# Antibody Recognition of Sarcosine Oxidase Subunit Gamma

Target, sarcosine oxidase subunit gamma: MITLGPFAVGRDGTLSPRSPGLRPALSFAWRGRHCEALMVEGALRLRAMAGRIPSTAERNADRAGTLRAVAALPPDLPDGWQLRLTADHRLALEAEAPAGGTAVALLGEMVRFAMAMDPYLDRLEAAGA

Starting antibody Fv, numbered sequentially along each chain: VH: EVQLVQSGAEVKKPGSSVKVSCKASGGTFSKSRFSWVRQAPGQGLEWMGGINLKYDATNYAQKFQGRVTITADESTSTAYMELSSLRSEDTAVYYCARIEGVLTDDNGSWGQGTLVTVSS VL: NFMLTQPHSVSESPGKTVTISCTRSSGSILDDDIYWYQQRPGSAPTTVIYRNTNRPSGVPDRFSGSIDSSSNSASLTISGLKTEDEADYYCQSYDESVDHRVFGGGTKLTVL

Modelled complex:
């Protein structure tokens, strides 16, 4: 039996919980950002901590310029994606995908999300986020 | 704007079933998520379950697992909730709602509620 | 499994500001979005805050939502209170471990 985070992987590749009550999420990293794939409500919710808004205490940050560039990003995101500002002033990119039910499907969606977010990560970096 | 219109009040006997409808107008029905929430007289809101139409998936509160069935008909833009093996404790107002987690055009619409009375 | 705890009731005078708390019993308030619903007597609930801080169209800007990670709570703040704000208020979140939505017990707001 193979385990994958909170999941057990069956001989046919199907995912099931390793035990009741475990959060059904798998963490990964892309370009140094913490990312997560969470199974929720029949879908896969993909989330990446993609950047942050500089605090007002940071000397050479153009906070106003960063905020303008961040505000311009959501209209350009793919359908079903969003950019959120967290309570601790980080920027999260989120998307939904089919859950698929197998380890291969889960990993495939994680990689697809990671690669698809690259142009948006480039824009956030250029904006100082 | 999205409007949710529910079927009318029902009086049911213990042991029977009820099926409440929720017709949506406006928005994109096939990408929507719907929740069913009930409220017993003088009580708070209780989540029963929901359906994610984009991925054709349902989830149910453990309390109702085995008694509740949530479905949808895309051709009529209507969601349904069926509760079986009714008891007097199931007397409540039943609401459908679009309680969304991921980006949608929906600003969180609720239906008007459907009173279901279970009495012998 | 977590619970969302709200005060049973709050009251305040017209024109003043009230804050209704919603405390998550376990896990982090940051894990999942908080929604706030208003239910006037005899009426269906309506959404006044979605995804922590957003107001639906038609909801006055005197309604605001916030998150306090240090107290593991969310708050609904209503400034410039009006008599029509007298209602029951519910917070709601999502429990990822059991794939369920969770409602707070509700808060009755009285405008004196």
């Amino acid at each position: 039996m193979i385990t994958l985070g909170p999941f057990a992987v069956g001989r046919d590749g199907t995912l099931s919980p390793r035990s009741p009550g475990l959060r059904p999420a798998l963490s990964f990293a892309w370009r140094g950002r913490h990312c997560e794939a969470l199974m929720v409500e029949g879908a896969l919710r993909l989330r990446a901590m993609a950047g942050r808004i500089p605090s007002t205490a940071e000397r050479n940050a153009d906070r106003a310029g960063t905020l303008r560039a961040v505000a311009a990003l959501p209209p350009d995101l793919p359908d079903g994606w969003q950019l959120r500002l967290t309570a601790d002033h980080r920027l999260a990119l989120e998307a939904e995908a089919p859950a698929g039910g197998t380890a291969v499907a889960l990993l495939g969606e994680m990689v697809r999300f990671a690669m698809a977010m690259d142009p948006y990560l480039d824009r956030l970096e250029a904006a100082g986020a | 704007e999205v409007q949710l219109v529910q079927s009318g009040a029902e009086v049911k006997k213990p042991g029977s079933s009820v099926k409440v409808s929720c017709k949506a107008s406006g928005g994109t029905f096939s990408k929507s998520r719907f929740s069913w929430v009930r409220q017993a007289p003088g009580q708070g809101l209780e989540w029963m379950g929901g359906i994610n139409l984009k991925y054709d998936a349902t989830n149910y509160a453990q309390k109702f697992q085995g008694r509740v069935t949530i479905t949808a008909d895309e051709s009529t833009s209507t969601a349904y909730m069926e509760l079986s093996s009714l008891r007097s404790e199931d007397t409540a107002v039943y609401y459908c709602a679009r309680i969304e987690g991921v980006l949608t055009d929906d600003n969180g619409s609720w239906g008007q509620g459907t009173l279901v009375t279970v009495s012998s | 499994n977590f619970m969302l705890t709200q005060p049973h009731s709050v009251s305040e005078s017209p024109g003043k500001t009230v804050t209704i708390s919603c405390t998550r019993s376990s896990g982090s308030i940051l894990d999942d979005d908080i929604y706030w619903y208003q239910q006037r007597p005899g009426s269906a609930p309506t959404t006044v805050i979605y995804r922590n801080t957003n107001r639906p169209s038609g909801v006055p800007d005197r309604f605001s939502g916030s998150i306090d990670s240090s107290s593991n709570s969310a708050s609904l703040t209503i400034s410039g209170l009006k008599t029509e704000d007298e209602a029951d208020y519910y917070c709601q979140s999502y429990d990822e471990s059991v794939d369920h939505r969770v409602f707070g017990g509700g808060t009755k707001l009285t405008v004196l």

All structures and binding effects described here were computed rather than measured.

## 1. Heavy-chain R33K, L53P and V102I

These substitutions, one in each heavy-chain CDR, were predicted to be severely damaging. In the starting design, R33 formed salt bridges with target E41 and E96, V102 grazed the target, and L53 made no lasting contact. The variant could not be placed reliably, leaving the cause open.

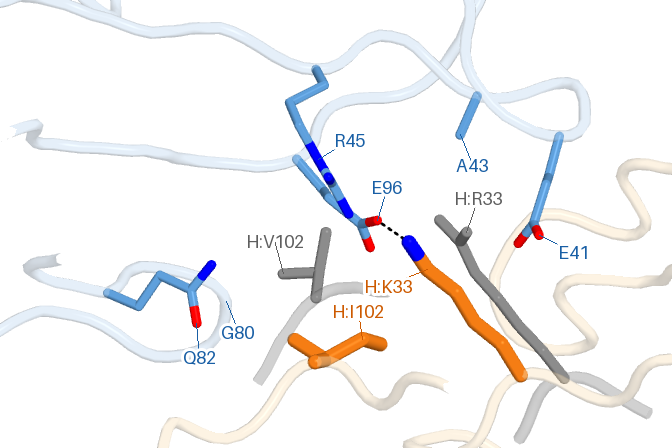
Heavy-chain V102I and R33K near target E41, R45, Q82 and E96, with old side chains gray, new ones orange and target residues blue. The close-ups each come from a single predicted structure, whose polar contacts are dashed; the text follows the consensus of the predictions, so the two can differ.

## 2. Heavy-chain L103S, light-chain Y94E and E96F

This change to both CDR3 loops was computed to be strongly unfavorable. Heavy-chain L103 had rested against target Q82, light-chain Y94 against target V40 and E41, and light-chain E96 had paired with target R23. No dependable pose emerged, although a new glutamate beside target E41 could plausibly have been repelled.

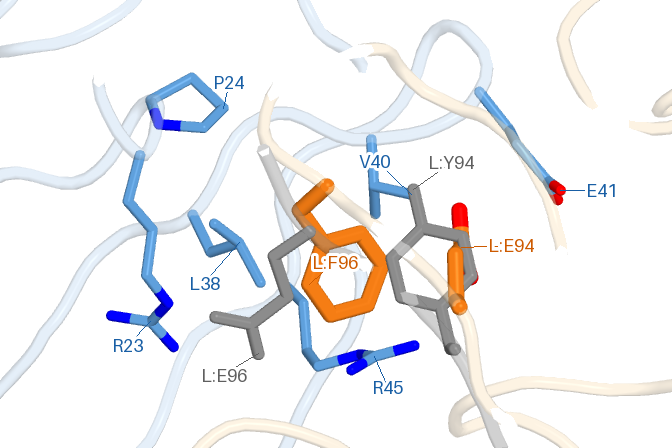
Light-chain E96F and Y94E with target R23, L38, V40 and E41.

## 3. Heavy-chain R33K and V102I

The pair was computed to be unfavorable. Heavy-chain K33 kept both salt bridges to target E41 and E96, while the larger I102 packed against target R45. These contacts did not explain the decline.

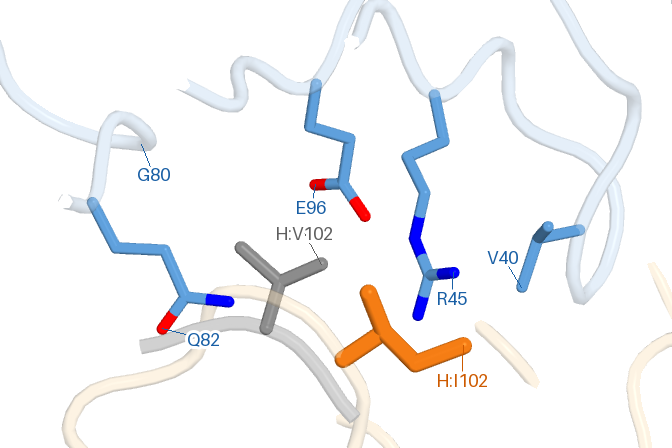
Heavy-chain V102I with target V40, R45, Q82 and E96.

## 4. Heavy-chain Y55I, light-chain D99R

Together, these substitutions were predicted to be highly damaging. In CDR-H2, the Y55 ring had covered target A43 and E96 through P98; in CDR-L3, D99 had hydrogen-bonded to the backbone of target E41. The new contacts were uncertain, but isoleucine lacks a broad aromatic face, and arginine cannot replace aspartate as a hydrogen-bond acceptor.

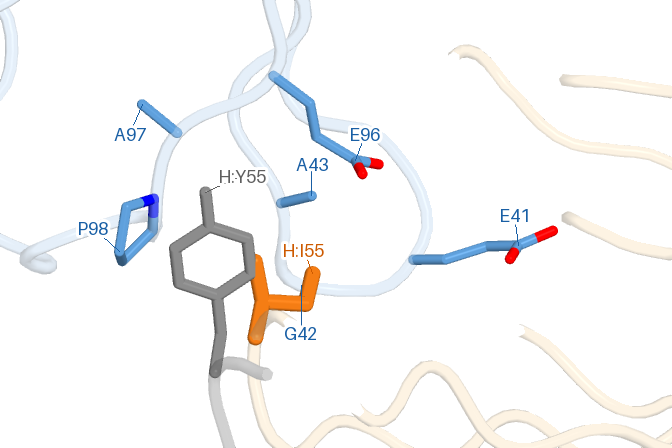
Heavy-chain Y55I with target A43, E96, A97 and P98.

## 5. Heavy-chain L53P and V102I

Relative to the starting design, still the current lead, this variant was computed to be unfavorable. Neither original residue had engaged the target firmly, and no reliable complex was obtained. Proline may have distorted CDR-H2, which would also fit variant 1 faring worse than variant 3.

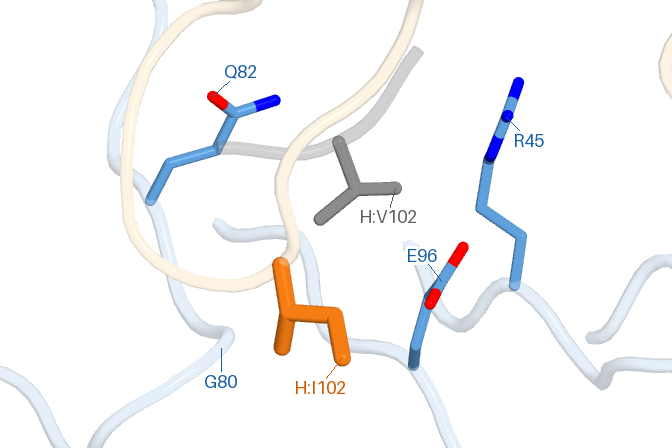
Heavy-chain V102I, superimposed on the earlier design's pose, with target R45, G80, Q82 and E96.

## 6. Heavy-chain R33S, light-chain E96D

Shortening both side chains was predicted to be severely damaging. Serine could not reproduce the salt bridges of heavy-chain R33, and aspartate may have reached target R23 and L38 less well than light-chain E96 had. Without a trustworthy pose, both explanations remained tentative.

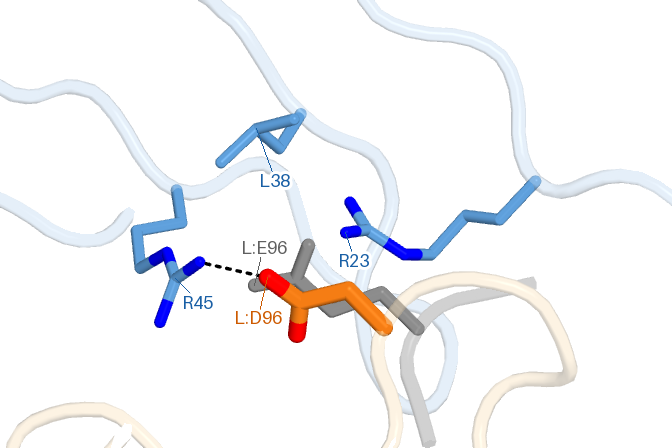
Light-chain E96D with target R23, L38 and R45.

## 7. Heavy-chain R33K and V102I, light-chain E96T

This combination was predicted to be advantageous and became the current lead. Light-chain T96 gave up the salt bridge to target R23 and settled against target P24, L38 and V40. Heavy-chain K33 retained both acidic partners, heavy-chain I102 met target V40 and R45, and light-chain R51 gained a hydrogen bond to target Q82.

Only light-chain E96T distinguished this design from variant 3, so it accounted for the reversal in this background. A compact, neutral threonine probably suited the nonpolar patch better than glutamate.

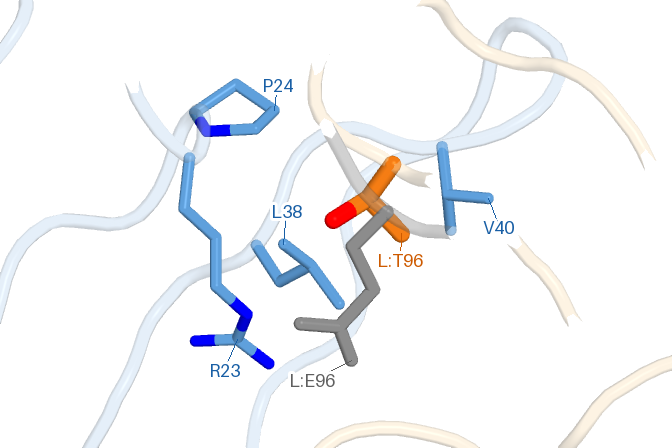
Light-chain E96T with target R23, P24, L38 and V40.

## 8. Heavy-chain K33A, light-chain Y94L

These substitutions were predicted to be tolerated, with no clear gain, and were not retained. Heavy-chain A33 lost both salt bridges, and light-chain L94 touched target V40 but no longer E41. Heavy-chain Y55 and I102 added packing against target G42 and E96, respectively, while light-chain D99 approached the like charge of target E41. The added packing may have offset the electrostatic losses.

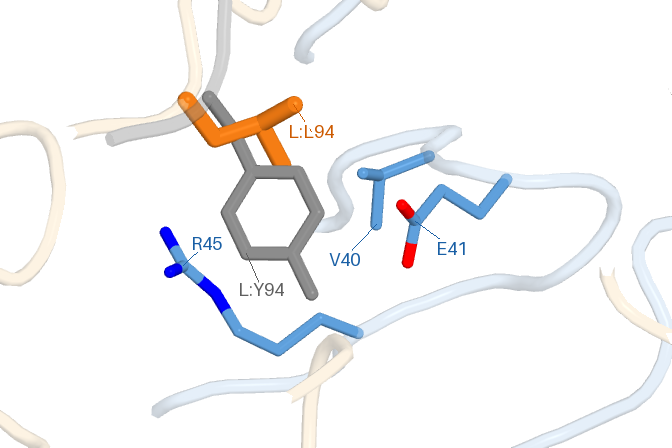
Light-chain Y94L with target V40, E41 and R45.

## 9. Heavy-chain Y55R, light-chain D33Y

The variant was computed to be strongly unfavorable. In the current lead, heavy-chain Y55 combined ring packing with a hydrogen bond to target E96, and D33 in CDR-L1 formed a salt bridge with target R84. Removing both the ring and the charge may explain why no convincing pose was found.

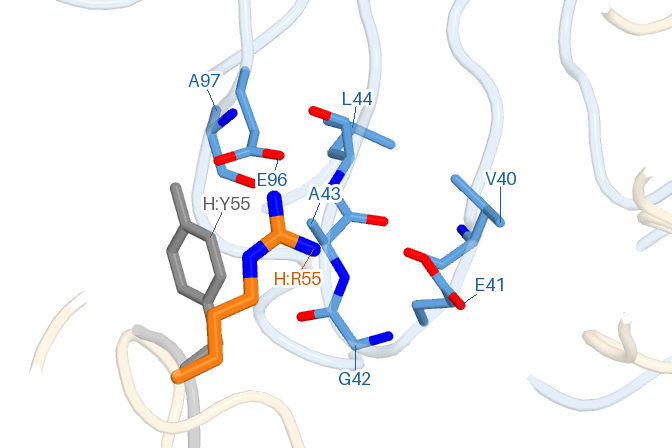
Heavy-chain Y55R, superimposed on the earlier design's pose, with target G42, A43, E96 and A97.

## 10. Heavy-chain L103A, light-chain Y94L

Computed to be favorable, this pair was carried into the current lead. Heavy-chain L103 had lain along target E94, A95 and E96, whereas A103 touched target G80. Light-chain L94 preserved the tyrosine's contacts with target V40 and E41. Elsewhere, light-chain D32 gained a salt bridge to target R45, light-chain D99 met target V40, and heavy-chain I102 met target E96. Smaller side chains may have let neighboring residues seat more closely, though neither substitution was tested alone.

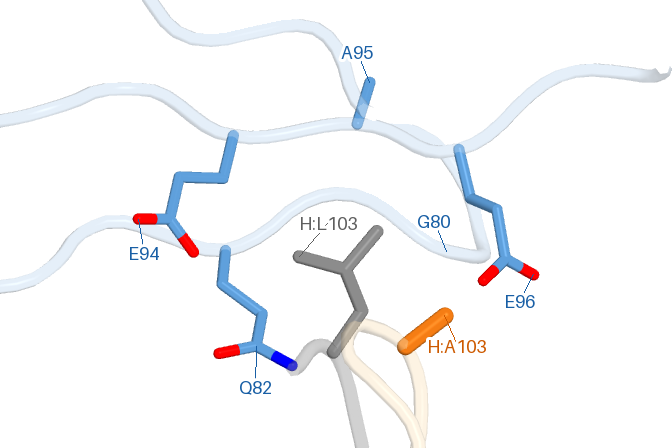
Heavy-chain L103A with target G80, E94, A95 and E96.

## 11. Heavy-chain G101T and N107G

These CDR-H3 substitutions were predicted to be advantageous, and both joined the current lead. Neither position held a persistent target contact before or after, and heavy-chain I102 lost a backbone hydrogen bond to target Q82. The contacts therefore offered no explanation, although relocating a flexible glycine could have altered the loop's preferred shape.

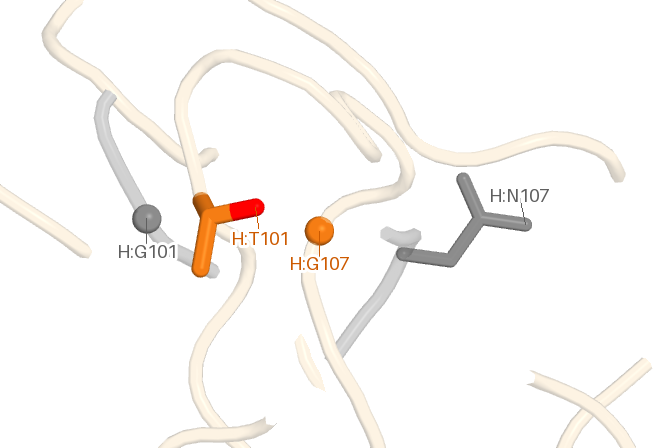
Heavy-chain G101T and N107G, with no target residue near enough to be drawn.

## 12. Heavy-chain A103P, light-chain T96Y

Introducing proline and tyrosine was computed to be highly unfavorable. Heavy-chain P103 pressed more closely on target G80, and light-chain Y96 spread over target R23, L38 and V40 but lost threonine's hydrogen bond to R23. Heavy-chain K33 regained its salt bridge to target E96, yet hydrogen bonds from heavy-chain Y55 to target E96 and light-chain D31 to target R23 disappeared. Added bulk or rigidity may have misaligned these polar groups.

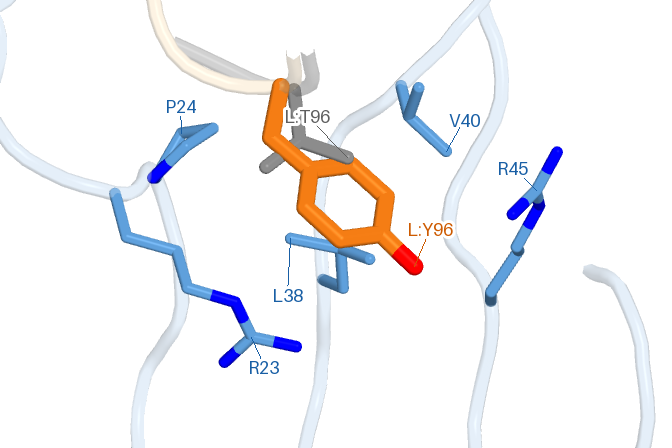
Light-chain T96Y with target R23, P24, L38 and V40.

## 13. Heavy-chain K33N, light-chain R101H

Replacing these basic residues was predicted to be severely damaging. Both had formed salt bridges with target E41, and both replacements offered only hydrogen bonds. The salt bridge from light-chain D32 to target R45 was also among the losses. Since variant 8 had tolerated removal of the lysine, target E41 may have needed at least one positive partner.

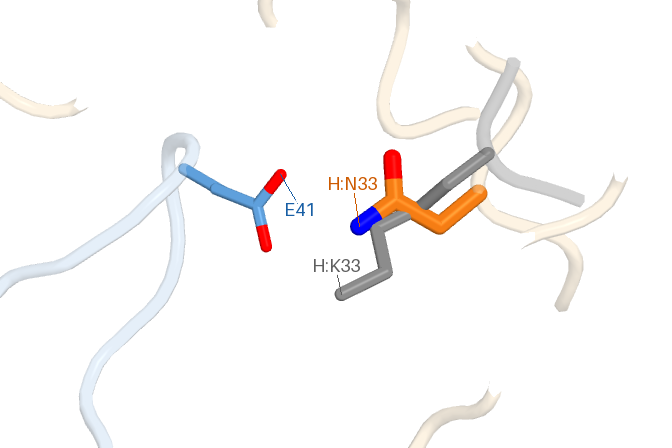
Heavy-chain K33N with target E41.

## 14. Heavy-chain I102V, light-chain T96E

Restoring these starting residues was computed to be strongly unfavorable. Heavy-chain V102 still touched target G80 and Q82 but, one carbon smaller, missed W81 and A95. Light-chain E96 exchanged the hydrogen bond to target R23 for a salt bridge to target R45, while light-chain D31, R51 and S97 each lost an interaction. The new ion pair apparently could not compensate.

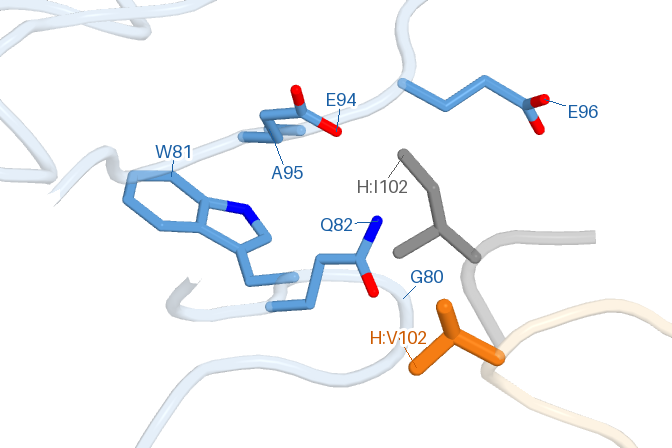
Heavy-chain I102V with target G80, W81, Q82 and A95.

## 15. Heavy-chain Y55R, light-chain D99M

This pairing was predicted to be highly damaging. Heavy-chain R55 formed a salt bridge with target E96 but lost the ring's packing against target E96 and A97. Light-chain M99 contacted target P24 and V40, sacrificing the hydrogen bond to the target E41 backbone. These losses probably outweighed the gains, which included a hydrogen bond from heavy-chain D105 to target Q82.

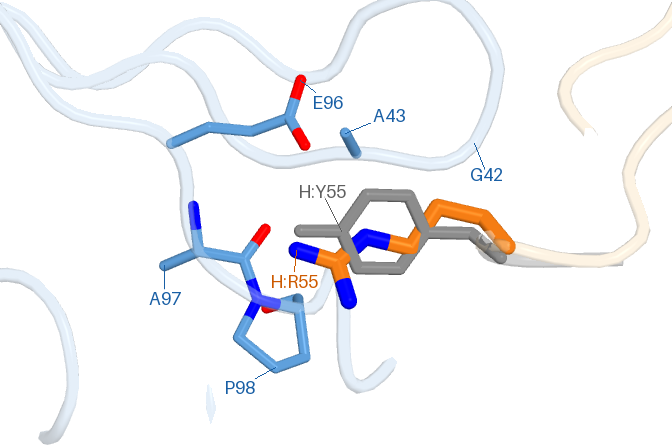
Heavy-chain Y55R with target G42, A43, E96, A97 and P98.

## What the predictions favor

Variant 11 was the best design overall, with predicted binding far better than that of the starting Fv. It carried heavy-chain R33K, G101T, V102I, L103A and N107G, and light-chain Y94L and E96T.

Its sequence was: VH: EVQLVQSGAEVKKPGSSVKVSCKASGGTFSKSKFSWVRQAPGQGLEWMGGINLKYDATNYAQKFQGRVTITADESTSTAYMELSSLRSEDTAVYYCARIETIATDDGGSWGQGTLVTVSS VL: NFMLTQPHSVSESPGKTVTISCTRSSGSILDDDIYWYQQRPGSAPTTVIYRNTNRPSGVPDRFSGSIDSSSNSASLTISGLKTEDEADYYCQSLDTSVDHRVFGGGTKLTVL

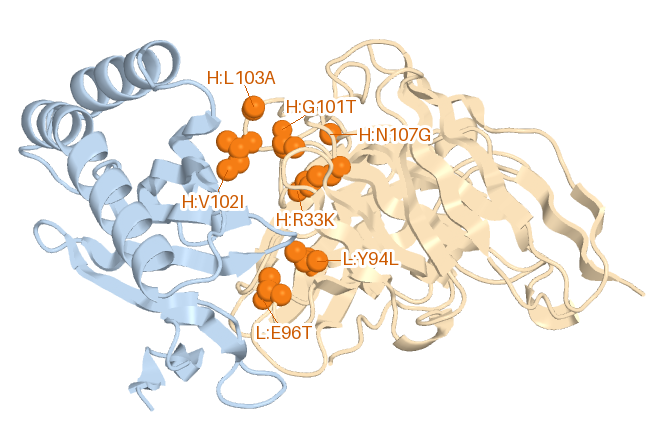
The final complex, with the target pale blue, the binder pale orange and side chains that differ from the start as orange spheres.

The predictions favored complementary charges: light-chain R101 and heavy-chain K33 at target E41, heavy-chain K54 at target E96, and light-chain D31, D32 and D33 at target R23, R45 and R84. Heavy-chain N52 and light-chain D99 supplied hydrogen bonds to the target E41 backbone.

For packing, they favored an aromatic ring at heavy-chain 55, isoleucine at heavy-chain 102 beside a small residue at 103, leucine at light-chain 94, and a compact, neutral hydrogen-bonding residue at light-chain 96. Most of these preferences were inferred from combined substitutions.

The predictions argued against proline in the heavy-chain loops, aromatic or acidic residues at light-chain 96, removing both positive partners of target E41, and replacing heavy-chain Y55 together with a contacting light-chain aspartate.